The target is a response regulator receiver protein from Chitinophagaceae, and the sequence shown may be just one domain of it. The site considered here is a surface of loops and neighbouring helices that mixes acidic, aromatic and other nonpolar side chains.

Target sequence: MSILRILLAEDDDDDREMFCTFLAGRNDVELFACVENGLEAIDALAAIISSDKLPDMILLDQNMPKQNGLQTLKILKENPVYAAIPVFIYSTYADGALRERSLQAGAISVFSKPFTMQGYNEMLESMLSAMHRSSFDKNIL

The binder is a helical miniprotein of 80 residues, which starts as: DKEFKRQKKKLLRLIKHLLKYAAKNGFPELAEYLDEMLEAAENADNGIDLELMIKNAKKFIRKHPKPLSPAVAEFKKEEQ

All structures and effects described here are computed, and none has been confirmed by experiment. Each step applies one or more mutations to the template, meaning the best design so far, and is judged against it.

What happens when Y33I and N56D are made together?

The result is a large predicted loss, with no reliable model of the complex. In the template, Tyr33 on the binder's second helix lies against the target's Thr92, Tyr93, Ser112 and Phe115, while Asn56 on the third helix grazes Lys113, Pro114 and Phe115. Isoleucine may be too short to replace the ring, and aspartate brings negative charge toward a partly acidic site. Either could be responsible.

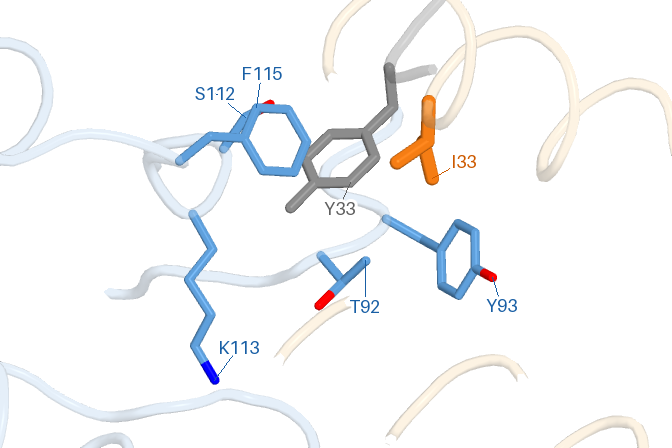
Y33I is shown near the target's Thr92, Tyr93, Ser112 and Phe115, with the old side chain in gray, the new one in orange and target residues in blue. Dashes in these pictures mark polar contacts in a single prediction; a bond that most other predictions lack is treated as absent in the text.

How does the design respond to E29D with K63N?

The prediction is essentially unchanged, and the template stays. Shortening the binder's Glu29 to aspartate leaves a negative charge against the target's Asp95, so any repulsion there persists. Binder position 63 only brushes the target's Asn63, whether it holds lysine or asparagine.

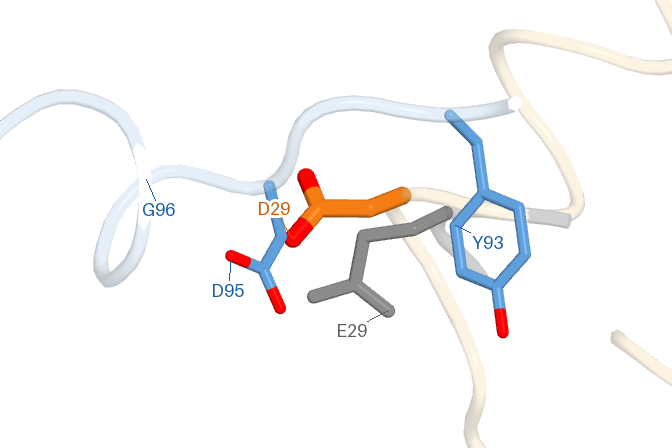
E29D is shown with the target's Tyr93, Asp95 and Gly96.

What comes of pairing M37Q with A40L?

This pair brings a large predicted loss, and the binder can no longer be placed with confidence. Met37 and Ala40, on the binder's second helix, both rest against the target's Phe115. Glutamine offers that ring a polar amide in place of a greasy side chain, and leucine may crowd a space that alanine fits. The step does not separate these possibilities.

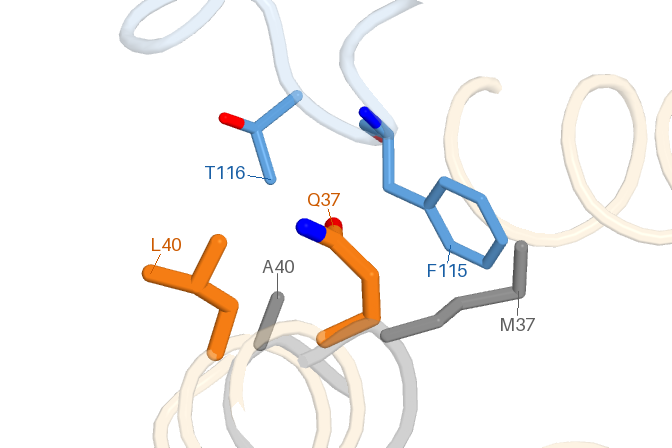
M37Q and A40L are shown beside the target's Phe115 and Thr116.

What do Y33W and N56A do in combination?

They give a predicted gain, and this design becomes the template. The binder's Trp33 keeps the tyrosine's contacts with the target's Thr92, Tyr93 and Phe115, gives up Ser112, and adds a hydrogen bond to the Thr92 backbone. Tryptophan plausibly suits this spot because it combines a broad ring with an NH donor. The small Ala56 only skims the target's Thr92.

Nearby, the binder's Glu29 stops pressing on the target's Asp95 and hydrogen bonds to the Gly96 backbone, and the backbone of the binder's Leu30 bonds to the target's Tyr93. The binder's Lys55 meets the target's Asp14 through a salt bridge instead of packing. The credit belongs to the two mutations jointly.

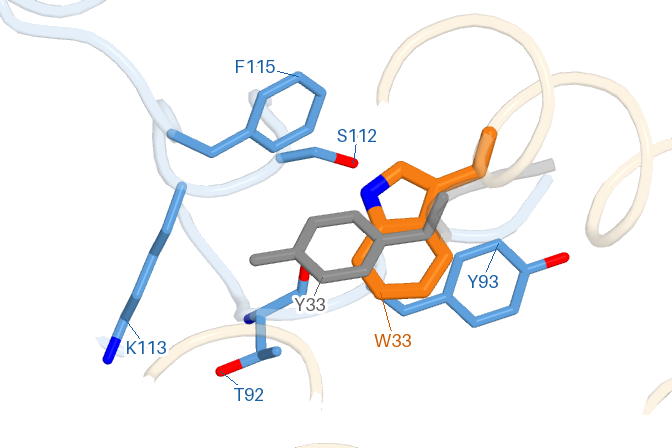
Y33W is shown among the target's Thr92, Tyr93, Ser112 and Phe115.

Where does D49L with F75K leave the design?

It suffers a large predicted loss and has no dependable bound arrangement. Asp49, on the binder's third helix, sits against the target's Thr116 and hydrogen bonds to the backbone of Met117, which a leucine side chain cannot do. The binder's Phe75, on the fourth helix, has no steady contact with the target, but a charge in its place could disturb the binder's own fold.

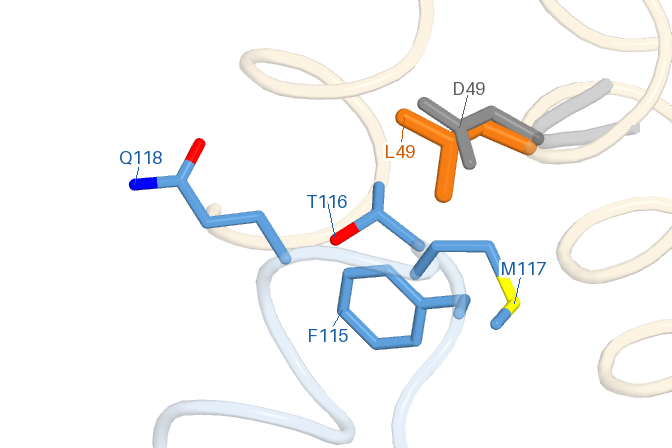
D49L is shown on the earlier design's pose, near the target's Phe115, Thr116 and Met117.

What is the effect of L52A alone?

A large predicted loss follows, and the model finds no convincing complex. Leu52, on the binder's third helix, nestles among the target's Met18, Phe115, Thr116 and Tyr120. Alanine would leave most of that largely nonpolar space empty. Because nothing else changes, this is direct evidence that the predicted interface needs a substantial side chain here.

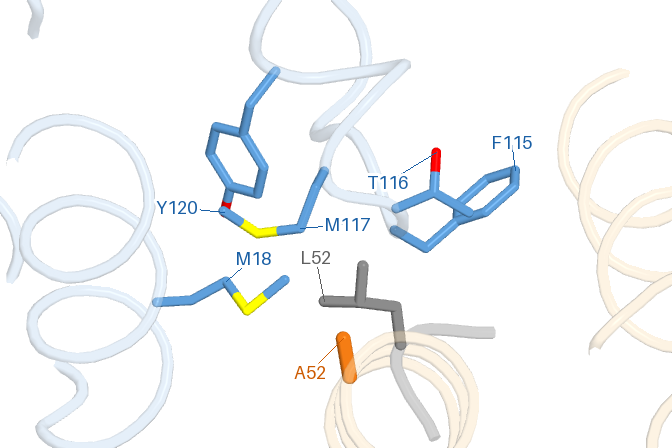
L52A is shown with the target's Met18, Phe115, Thr116 and Tyr120.

How do K55G and F60L fare together?

The design comes out about level, so neither mutation is kept. Glycine at binder position 55 gives up the salt bridge to the target's Asp14, while leucine at 60 leans on the target's Tyr93 as phenylalanine does. Unless the two effects cancel, this suggests that the salt bridge is dispensable and that position 60 need not be aromatic.

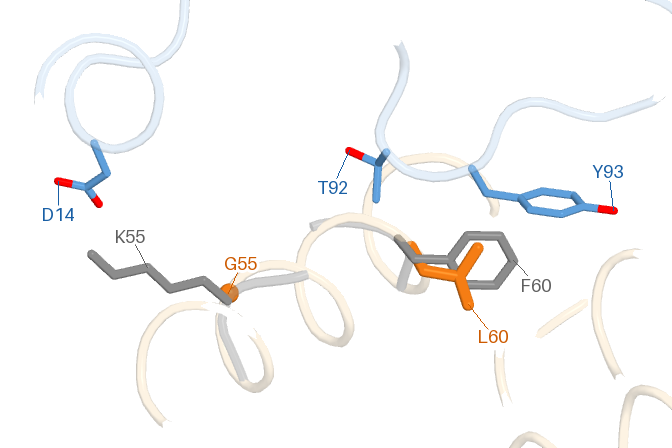
F60L and K55G are shown with the target's Asp14, Thr92 and Tyr93.

What does H17I do?

It makes no appreciable difference to the prediction, and the template stands. Position 17 is on the binder's first helix, where neither histidine nor isoleucine makes lasting contact with the target.

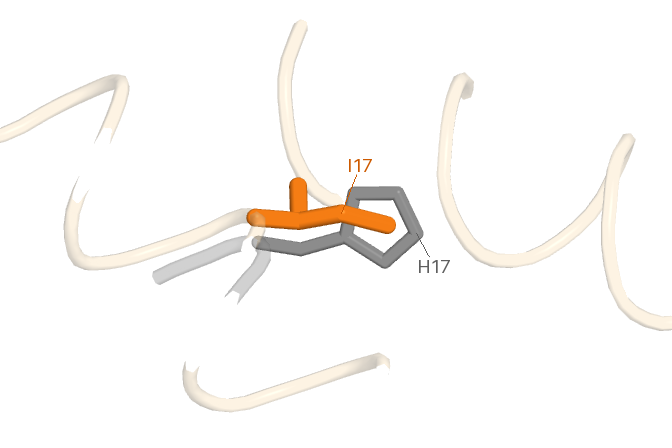
H17I is shown, with no target residue near enough to be drawn.

What follows from E36Y with E78K?

The outcome is a predicted loss. The binder's Glu36 only grazes the target's Phe115, and tyrosine makes fuller contact with it, but the binder's Trp33 loses its hydrogen bond to the target's Thr92 backbone. The new ring, one helical turn away, may nudge the tryptophan out of position. Binder residue 78 stays clear of the target, although its charge reversal could contribute indirectly.

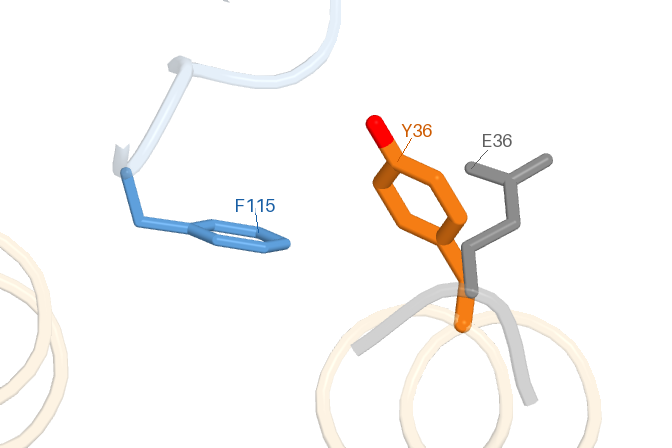
E36Y is shown next to the target's Phe115.

What happens with L52R and K59F?

The model returns a large predicted loss and cannot settle on a bound position. Arginine at binder position 52 would push a charge into the space lined by the target's Met18, Phe115 and Tyr120. Phenylalanine at 59 removes the binder lysine's salt bridges to the target's Asp12 and Asp15. Both look like chemical mismatches, with charge facing a greasy patch and a greasy ring facing charge, but their shares are unknown.

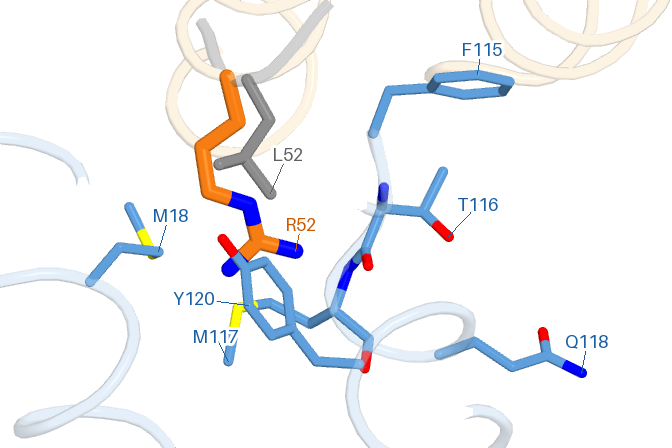
L52R is shown on the earlier design's pose, among the target's Met18, Phe115, Met117 and Tyr120.

How does the design take A56E with F75E?

Here the predicted loss is large. The binder's Glu56 reaches the target's Lys113 but also lands close to Asp15, where like charges would repel. The binder's Lys55 loses its salt bridge to the target's Asp14, and the Leu30 backbone loses its bond to the target's Tyr93. Binder position 75 still makes no steady contact, so the effect of a charge there on the fold remains an alternative explanation.

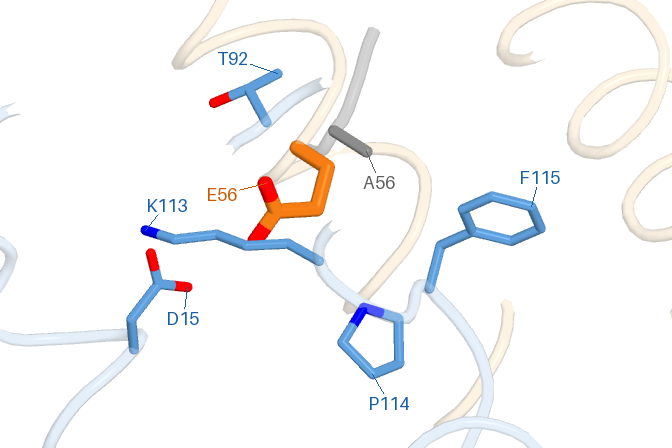
A56E is shown near the target's Asp15, Lys113 and Phe115.

What results from L30Q with K55T?

Together they produce a predicted loss. The binder's Gln30 still lies against the target's Tyr93 and hydrogen bonds to it, now through its side chain instead of its backbone. The binder's Thr55 has only glancing contact with the target's Asp14 and Asp15, with no salt bridge. Since glycine at 55 is tolerated alongside F60L, the loss of leucine's nonpolar surface is a reasonable suspect, though it is not tested alone.

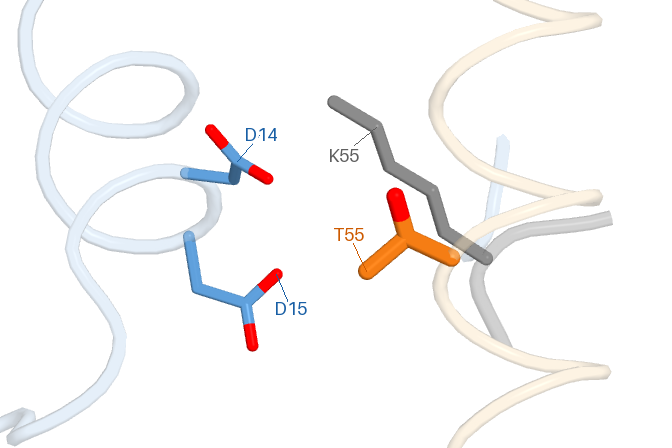
K55T is shown with the target's Asp14 and Asp15.

What do E51R and L52I do together?

This step yields a predicted gain, and both mutations enter the template. The binder's Ile52 keeps leucine's contacts with the target's Met18, Phe115 and Thr116, and in this model touches Met117 in place of Tyr120. It offers the same nonpolar bulk with different branching, which may fit better. The binder's Arg51 makes no steady contact, but replacing a negative charge with a positive one could suit the acidic patch nearby. Neither can be credited alone.

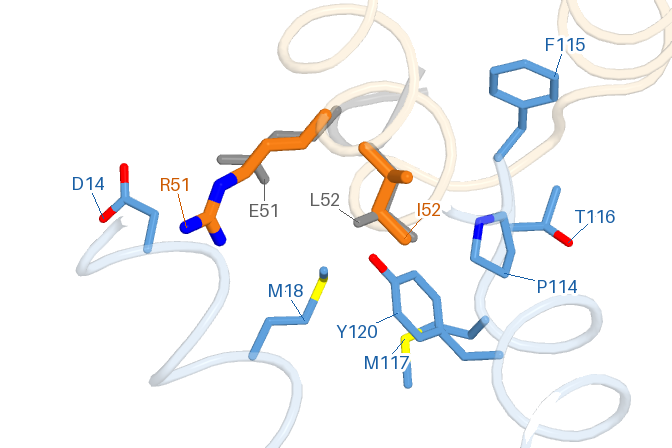
L52I and E51R are shown with the target's Asp14, Met18, Phe115, Met117 and Tyr120.

What is the effect of K55H alone?

It scores a predicted gain and is carried forward. In the template, the binder's Lys55 forms salt bridges with the target's Asp12 and Asp14. Histidine instead hydrogen bonds to Asp12 and Asp15 and lays its ring against Asp14 and Met18. It probably suits this border between acidic and nonpolar surface by serving both. Glycine and threonine lack the reach for this, and a flexible lysine apparently adds little.

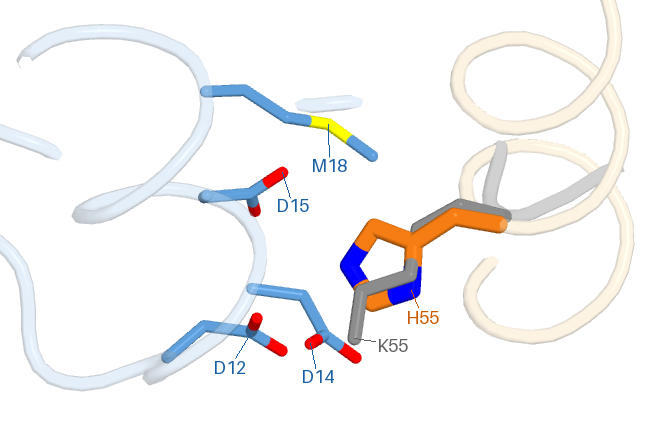
K55H is shown among the target's Asp12, Asp14, Asp15 and Met18.

Where do I48H and F60W lead?

They lead to a large predicted loss. Ile48, on the binder's third helix, rests on the target's Met117, and histidine gives up that nonpolar contact. The binder's Trp60 still meets the target's Tyr93, as phenylalanine and leucine do. The missing Met117 contact is the visible change, but the extra bulk of tryptophan may also matter.

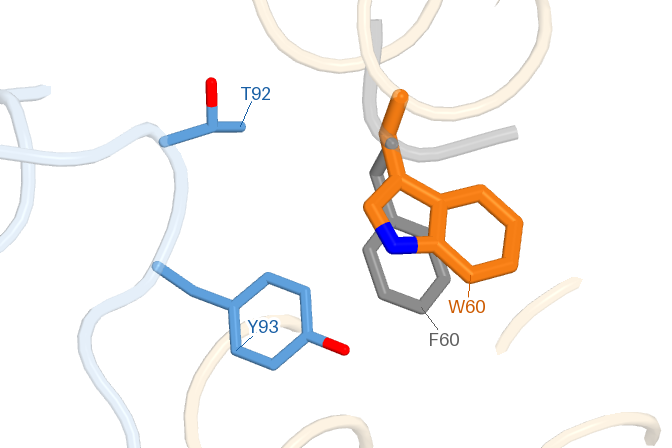
F60W is shown beside the target's Thr92 and Tyr93.

How do M37A and A40T fare?

A predicted loss results, although the binder's Ala37 and Thr40 both touch the target's Phe115. The binder's Trp33 loses its packing and its hydrogen bond with the target's Thr92. New contacts, from the binder's Phe60 to Thr92 and from its Pro65 to Tyr93, evidently do not compensate. Changing side-chain sizes along the second helix may shift how it sits.

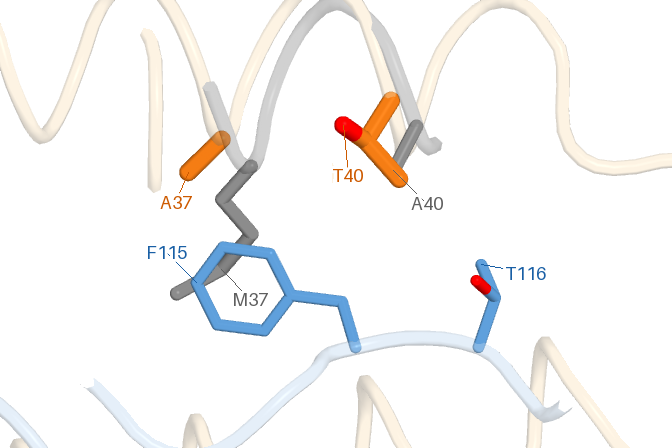
A40T and M37A are shown with the target's Phe115 and Thr116.

What comes of D49Y with K59Y?

The pair causes a large predicted loss. The binder's Tyr49 touches the target's Met18, abandoning Thr116 and the hydrogen bond to the Met117 backbone. The binder's Tyr59 trades salt bridges with the target's Asp12 and Asp15 for a hydrogen bond to Asn63 and packing on Asn63 and Thr92. The binder's Ile48 also leaves the target's Met117, and its Glu29 loses the bond to Gly96. The tyrosines' new contacts seem a poor exchange for these.

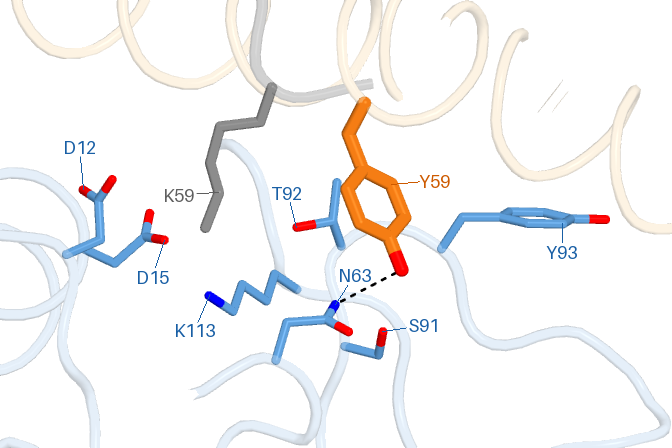
K59Y is shown with the target's Asp12, Asp15, Asn63 and Thr92.

The best design overall is the template reached with K55H, which also carries Y33W, N56A, E51R and L52I. It represents a large predicted gain over the start, and its interface is modelled with confidence.

Final sequence: DKEFKRQKKKLLRLIKHLLKYAAKNGFPELAEWLDEMLEAAENADNGIDLRIMIHAAKKFIRKHPKPLSPAVAEFKKEEQ

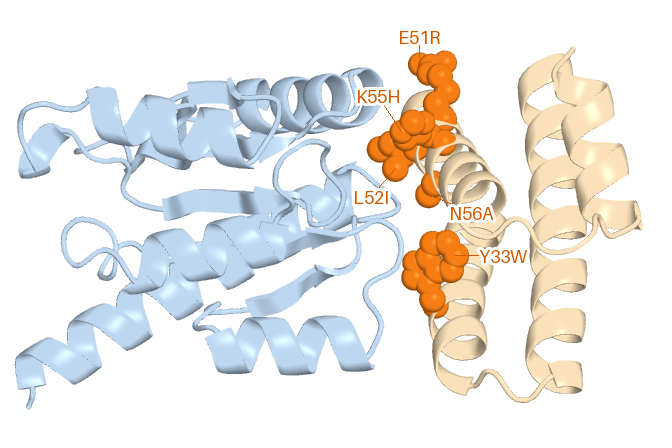
The final complex is shown with the target in pale blue, the binder in pale orange and the side chains that differ from the start as orange spheres.

The predictions favor a binder that surrounds the target's Phe115 with nonpolar side chains, here Trp33, Met37, Ile52, Met53 and Ala56. Position 52 needs a branched hydrophobic residue, which in the final model reaches the target's Met18, Met117 and Tyr120 as well. The best design has tryptophan at 33, bonding to the target's Thr92 backbone, and small residues at 40 and 56. Its Leu30 and Phe60 cover the target's Tyr93, while Ile48 and Asp49 hold the side chain and backbone of Met117. Against the target's Asp12, Asp14 and Asp15, the predictions favor histidine at 55 with lysine at 59.

The clearest thing to avoid is shrinking position 52 to alanine. Paired mutations also argue, less directly, against charge at 52 or 75, acids at 56, polar residues at 30, 37 or 48, replacing Asp49 or Lys59, and changes to the second helix that unseat Trp33.